# Tracing side-chain changes in a minibinder for gas vesicle protein GvpL/GvpF

The target is GvpL/GvpF from Actinophytocola oryzae, possibly one domain of it: MRPAMLDGLVEVHACLRFDEEEALVAAHDERLSGTRSTYDLVTWRRARSDALLAPVAAAARGQVLLPDRVPTEERRAFLLPHEDVASARAVITALTHLAGVETECTGPLPPVSFVPAPPI

The starting design is a 76-residue minibinder: SFFPSPEEQAQNRKNIAIELAREFVEHPEKFDFTPEEAEGMLEYFEEELPVVAEEGDPEAEELLEAGIEFLRRILA

The two are predicted to dock like this:
Amino acid sequence: MRPAMLDGLVEVHACLRFDEEEALVAAHDERLSGTRSTYDLVTWRRARSDALLAPVAAAARGQVLLPDRVPTEERRAFLLPHEDVASARAVITALTHLAGVETECTGPLPPVSFVPAPPI
Amino acid sequence: SFFPSPEEQAQNRKNIAIELAREFVEHPEKFDFTPEEAEGMLEYFEEELPVVAEEGDPEAEELLEAGIEFLRRILA
């Protein structure tokens, strides 16, 4: 069964990995300024990913976090119109050329992360 | 705050466009776009150019314009 609201939509995954030394320095500096919420590396990676993936998120109809495979990564699934897949992939792969950022892009995929889990 | 505001999201989109344009212009050999990917990146830069122009950042504006020109050559 495929819901009509998912017609013409596909899923793309972004995996981002960060230079952890830069994250530790940034968290330390913010702690000295009294900003404690950014000391947590998980929170830092999420905020950095929000910033880097803003162009993809702007095109997406939804996004969800995916489980990490290793502790130093941030993974997300984006629900995108099929016609926006190429631009999303271009942005995600291009981000790997920014300092301290490595990326992988997977897709297009069926939008499995955006359908309800079946009851057990 | 754990969530970017709409203003923060718009600022992030603009900043990422400028950063990517700089990398593309300075190191175009790093980027291996398919034609569809080049079209997508071109659309993105074209959407952000007027935002940058309104803010009066001529260096950023020049970078986006140069990136747009390179992408148009790829697609020609």

The site is largely helical and nonpolar, with one target stretch running from Asp50 to Ala58 and another from Ala86 to Leu98. Every structure and binding outcome here is predicted by computation, and none comes from an experiment. Each mutant carries substitutions in the binder and is compared with the template, the best design so far.

## 1. Pro4His/Phe31Ser/Met41Phe

Binder Pro4 meets target Asp50, Phe31 meets target Ala94 and His97, and Met41 meets target Ala90 and Val91. What does replacing all three do?

Predicted affinity falls sharply, and no reliable binding arrangement emerges. Serine may cover too little surface, or phenylalanine may crowd its neighbors, but the effects cannot be separated.

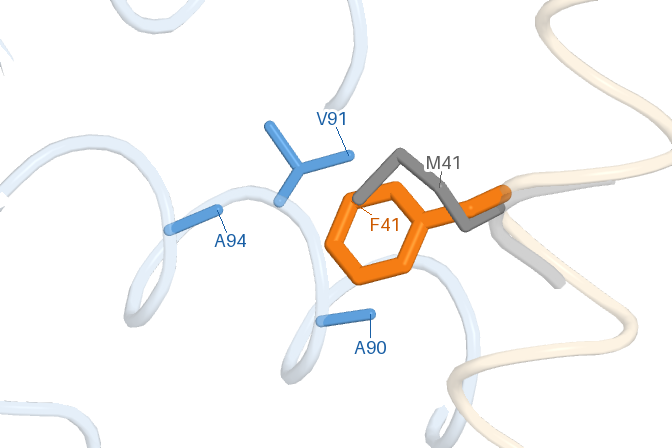
Met41Phe overlaid on the template's pose near target Ala90, Val91 and Ala94, with the old side chain gray, the new orange and the target blue. The close-ups each come from a single predicted structure, whose polar contacts are dashed; only those that persist from model to model count as bonds in the text.

## 2. Arg13Trp/Lys30His/Phe31Met

Binder Arg13 lies across target Ala54, Pro55 and Ala58, while Lys30 makes a backbone hydrogen bond to target His97, which Phe31 also touches. How do their replacements fare?

The fall in predicted affinity is large, and the binder's placement becomes uncertain. Rigid tryptophan may fit poorly where flexible arginine lies, though either loop substitution could contribute.

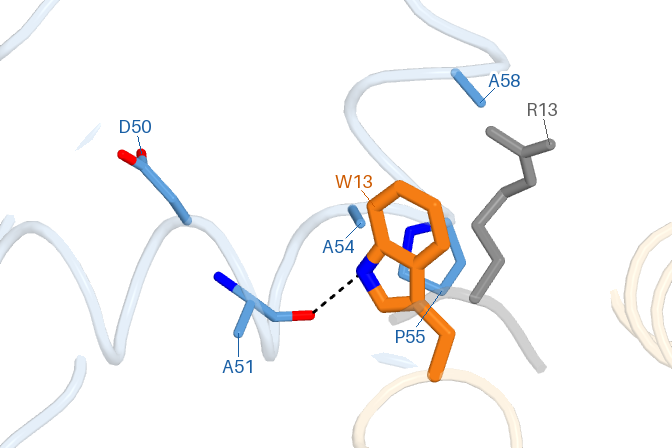
Arg13Trp beside target Ala54, Pro55 and Ala58.

## 3. Phe2Met/Phe31Met/Glu36Ala

What follows from changing Phe2, against target Thr43, along with Phe31, against target Ala94 and His97, and Glu36, which grazes target Ala86?

Predicted affinity falls steeply, with no dependable model of the complex. Losing two aromatic rings plausibly costs nonpolar packing.

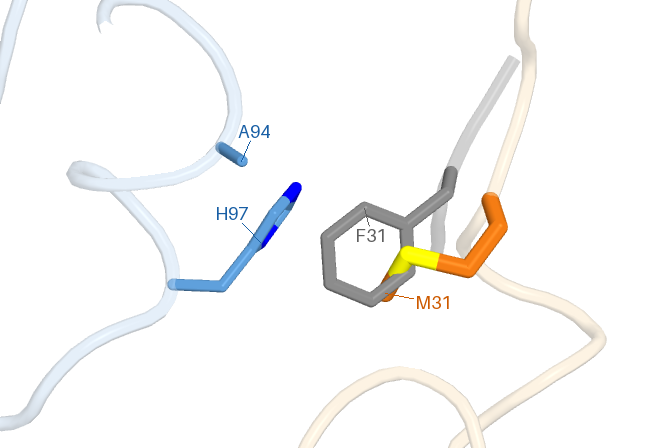
Phe31Met overlaid on the template's pose by target Ala94 and His97.

## 4. Phe2Pro/Asn12Asp/Ile16Thr

Binder Phe2 touches target Thr43, Asn12 touches target Ala51, and Ile16 covers target Ala51, Leu52 and Pro55. What do these substitutions bring?

Predicted affinity rises, and this mutant becomes the template. Thr16 hydrogen-bonds to the backbone of target Ala51 while still meeting Leu52 and Pro55. Asp12 stays on target Ala51, Pro2 just brushes target Asp50, and binder Phe3 newly settles against target Gln63, Val64 and Leu65. Threonine offers both a hydroxyl for bonding and a methyl for packing, while proline may redirect the loop. No single substitution can be credited.

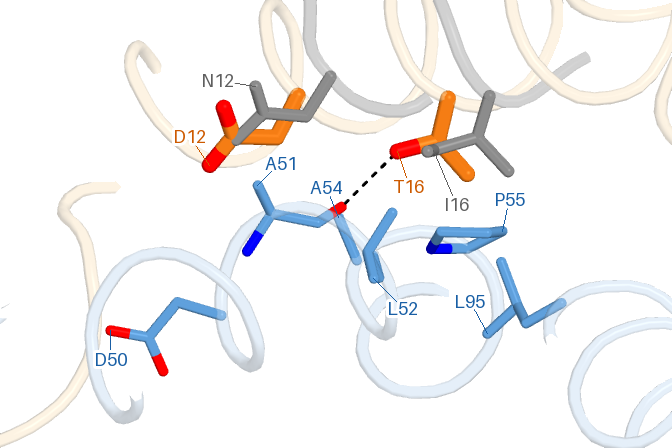
Ile16Thr and Asn12Asp near target Ala51, Leu52 and Pro55.

## 5. Phe31Met

Binder Phe31 rests against target Ala94 and His97. What happens when methionine here is the only change?

Predicted affinity falls. Met31 keeps target His97 but loses Ala94, suggesting that a broad ring spans this patch better than a thin chain.

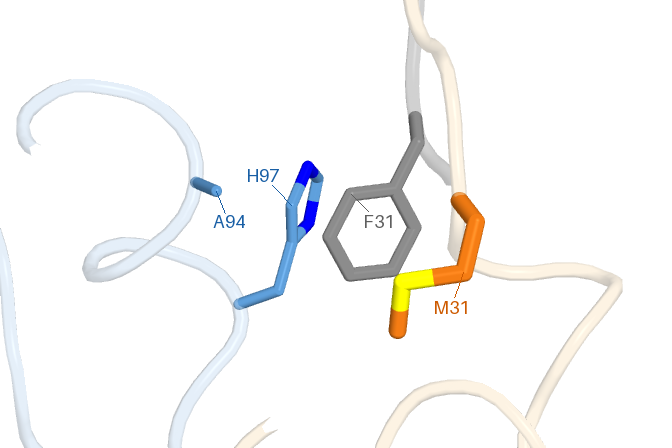
Phe31Met beside target Ala94 and His97.

## 6. Phe3Ile/Glu23Val/Tyr44Asn

Binder Phe3 covers target Gln63 through Leu65, Glu23 touches target His97, and Tyr44 meets target Pro55 and Val91. What is the effect of exchanging them?

Predicted affinity falls far, and the binder cannot be placed reliably. All three side chains become shorter and may no longer reach their partners.

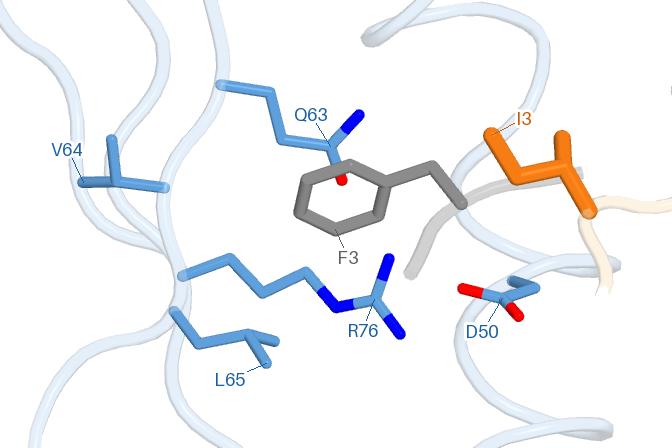
Phe3Ile overlaid on the template's pose near target Gln63, Val64 and Leu65.

## 7. Gln9Ile/Arg13Leu/Glu36Phe

Binder Gln9 touches target Ala58, Arg13 spans target Ala54, Pro55 and Ala58, and Glu36 meets target Ala86. How do hydrophobic replacements perform?

They bring a large fall in predicted affinity and no convincing complex. Long polar side chains may suit these spots because their carbon stems pack while their tips stay in water.

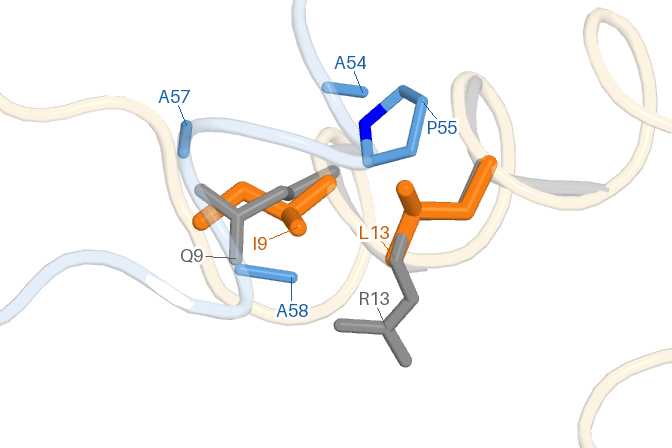
Arg13Leu and Gln9Ile overlaid on the template's pose by target Ala54, Pro55, Ala57 and Ala58.

## 8. Leu20Ile

Binder Leu20 nestles among target Ala94, Leu95 and Leu98. What does its isomer do there?

Predicted affinity falls sharply, leaving the binding geometry unresolved. Shape is the likely cause, since isoleucine branches closer to the backbone and suits helices less well.

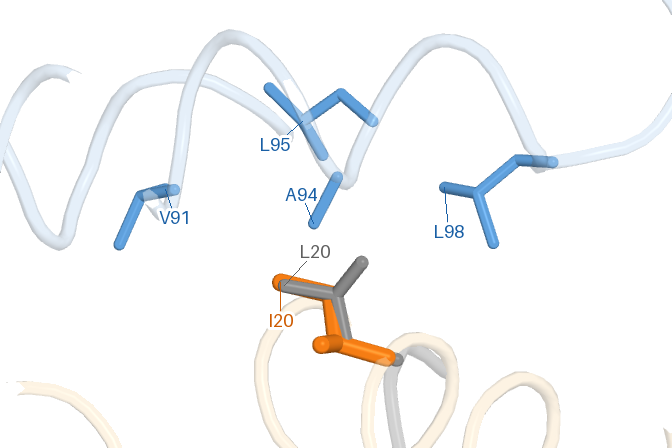
Leu20Ile overlaid on the template's pose among target Val91, Ala94, Leu95 and Leu98.

## 9. Phe3Asp

What happens when aspartate replaces Phe3, whose ring lies on the target strand at Gln63, Val64 and Leu65?

A steep fall in predicted affinity follows. The binder shifts, Asp3 finds no lasting partner, and binder Pro4 leaves target Asp50. A short, charged group probably cannot anchor the loop on this largely nonpolar patch.

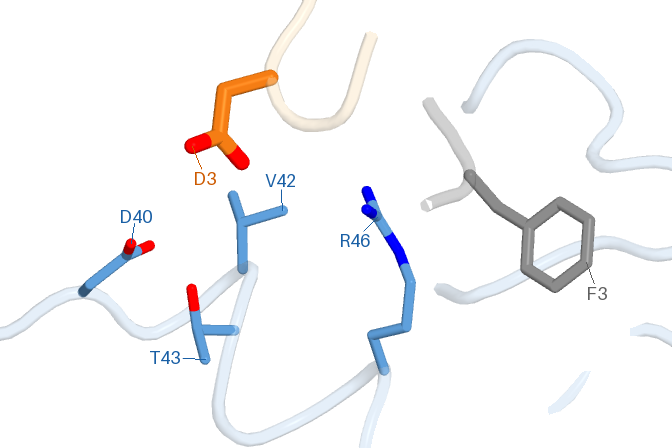
Phe3Asp, with the template overlaid on the new pose, near target Asp40, Val42, Thr43 and Arg46.

## 10. Tyr44Leu

Tyr44, in the binder's second helix, touches target Pro55 and Val91. How does leucine compare?

Predicted affinity rises, and Leu44 is carried forward in the template. It keeps target Pro55 but gives up Val91, so the contacts alone do not explain the gain. A compact, helix-favoring side chain may simply fit more easily.

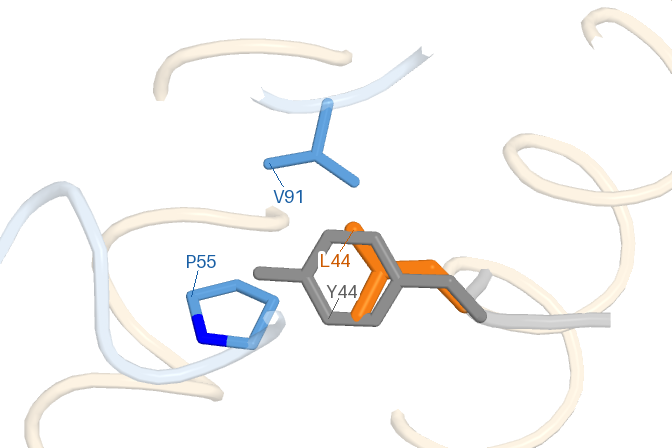
Tyr44Leu beside target Pro55 and Val91.

## 11. Gln9Glu/Glu23Asp/Lys30Glu

Binder Gln9 now meets target Ala54, Ala57 and Ala58, Glu23 meets target His97 and Leu98, and Lys30 has its backbone hydrogen bond to target His97. What comes of this acidic set?

Predicted affinity falls heavily, with no trustworthy arrangement. Added negative charge may be costly against the alanines, and aspartate may lack glutamate's reach.

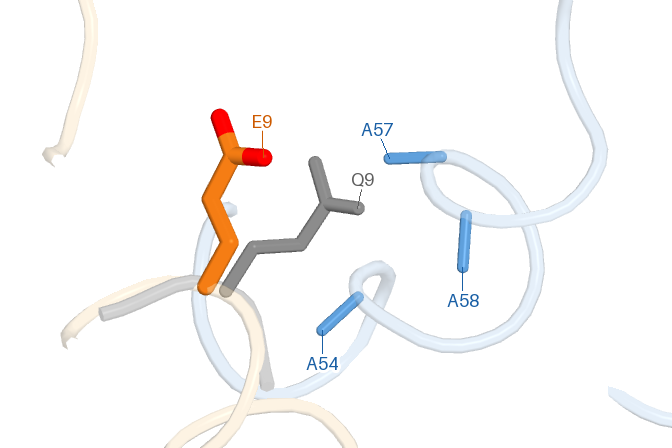
Gln9Glu overlaid on the template's pose by target Ala54, Ala57 and Ala58.

## 12. Arg13Val

Arg13 extends from the binder's first helix over target Ala54, Pro55 and Ala58. What does valine alone change?

Predicted affinity falls far below the template's, and the binder's position is uncertain. Short, branched valine probably cannot reproduce arginine's long, flexible reach, which tryptophan and leucine also fail to match.

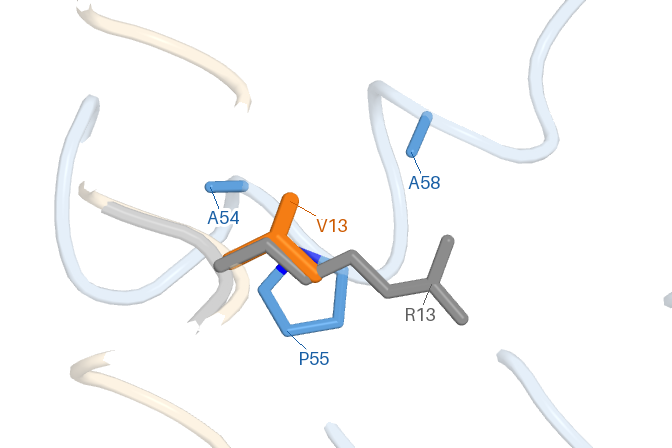
Arg13Val overlaid on the template's pose by target Ala54, Pro55 and Ala58.

## 13. Glu23Ala

Binder Glu23 leans on target His97 and Leu98. What results from trimming it to alanine?

Predicted affinity falls sharply. Ala23 makes no persistent contact and the binder moves, so that Lys30 no longer packs against target His97, nor Glu36 against target Ala86. Glutamate's length seems to help hold the binder in register.

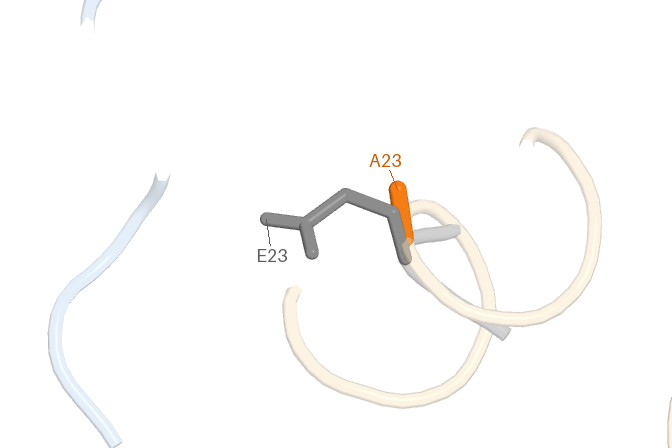
Glu23Ala, with the template overlaid on the new pose and no target residue close enough to draw.

## 14. Arg22Asp

Arg22, in the binder's first helix, has no regular contact with the target. How does reversing its charge play out?

Predicted affinity falls. Asp22 also stays clear of the target, so contacts offer no explanation. Aspartate may weaken the helix or upset the binder's own charge balance.

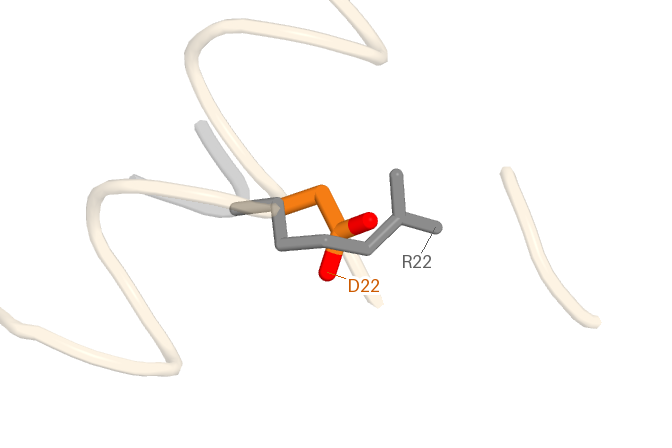
Arg22Asp, with no target residue near enough to show.

## 15. Asp12Phe/Glu36Asn/Leu44Phe

Binder Asp12, Glu36 and Leu44 touch target Ala51, Ala86 and Pro55, respectively. What do two rings and an amide do here?

The result is a large fall in predicted affinity, without a well-defined complex. Ring bulk may be responsible, consistent with leucine outperforming tyrosine at position 44, but no substitution is isolated.

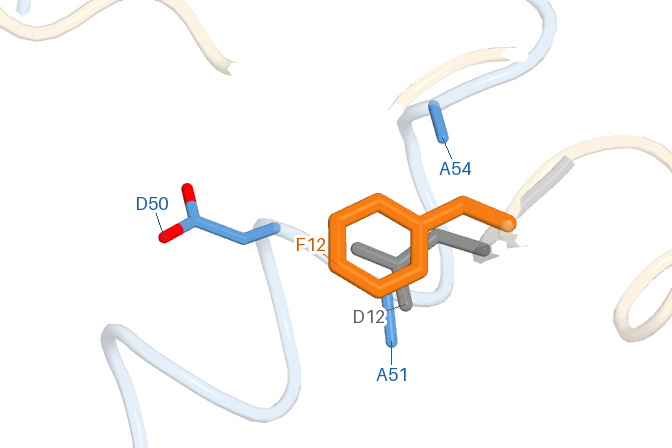
Asp12Phe near target Asp50, Ala51 and Ala54.

## 16. Glu19Arg/Leu20His/Phe31Met

Binder Glu19 forms a salt bridge with target Arg48 and touches target Leu98, while Leu20 and Phe31 share target Ala94. How does changing all three turn out?

Predicted affinity falls steeply, and no credible placement emerges. Arg19 may repel target Arg48, and His20 brings polarity to a nonpolar patch. Phe31Met is unfavorable even alone in mutant 5.

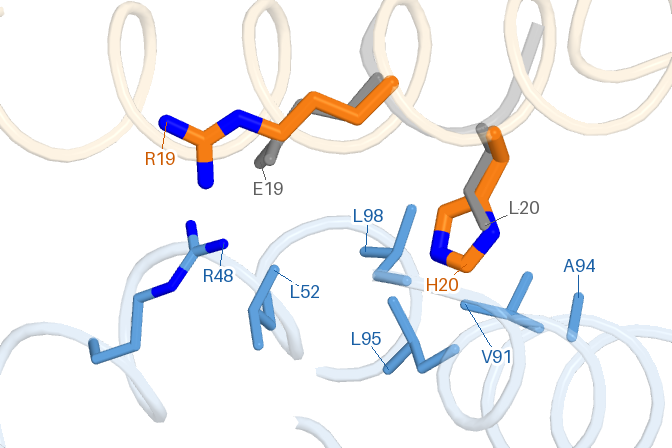
Leu20His and Glu19Arg overlaid on the template's pose near target Arg48, Ala94, Leu95 and Leu98.

## 17. Arg13Gln/Glu23Asp/Glu37Arg

Binder Arg13 covers target Ala54, Pro55 and Ala58, Glu23 meets target His97 and Leu98, and Glu37 touches target Ala90. What do these polar exchanges produce?

Predicted affinity falls a long way, and the complex is poorly defined. Shortening positions 13 and 23 may sacrifice packing. Arg37 could also repel target Arg89, the salt-bridge partner of Glu37 in the starting design.

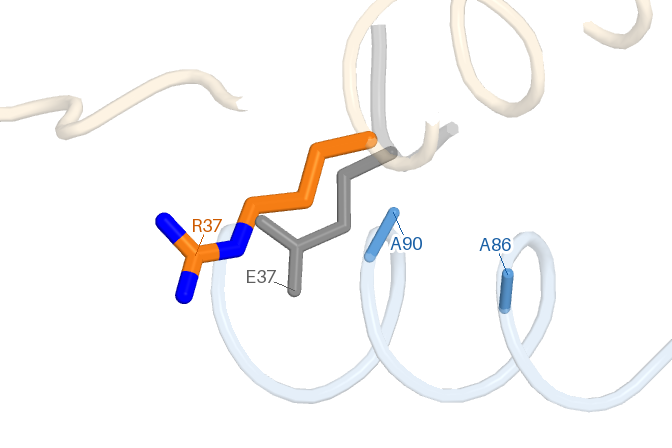
Glu37Arg overlaid on the template's pose by target Ala86 and Ala90.

## What this target wants from a binder

The best design is mutant 10, carrying Phe2Pro/Asn12Asp/Ile16Thr/Tyr44Leu, with a confidently modelled interface and predicted affinity far above the start: SPFPSPEEQAQDRKNTAIELAREFVEHPEKFDFTPEEAEGMLELFEEELPVVAEEGDPEAEELLEAGIEFLRRILA

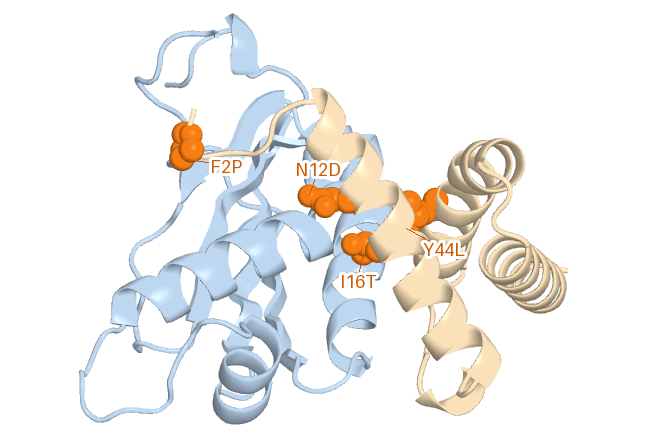
The final complex, with the target pale blue, the binder pale orange and side chains that differ from the start as orange spheres.

The predictions favor closely fitted nonpolar anchors: aromatic Phe3 on the target strand at Gln63 through Leu65, Leu20 among target Ala94, Leu95 and Leu98, and aromatic Phe31 across target Ala94 and His97. Compact Leu44 is preferred to tyrosine at target Pro55, with binder Met41 covering target Ala90 and Val91.

Around these, they favor long polar side chains, especially Arg13 over target Ala54, Pro55 and Ala58, and Glu23 by target His97 and Leu98. The Thr16 hydrogen bond to target Ala51 and the Glu19 salt bridge to target Arg48 also look useful, though neither is tested alone.

The predictions argue against shortening binder positions 13 or 23, removing the rings at 3 or 31, moving the branch at 20, or placing aspartate at 22, even though it lies outside the interface.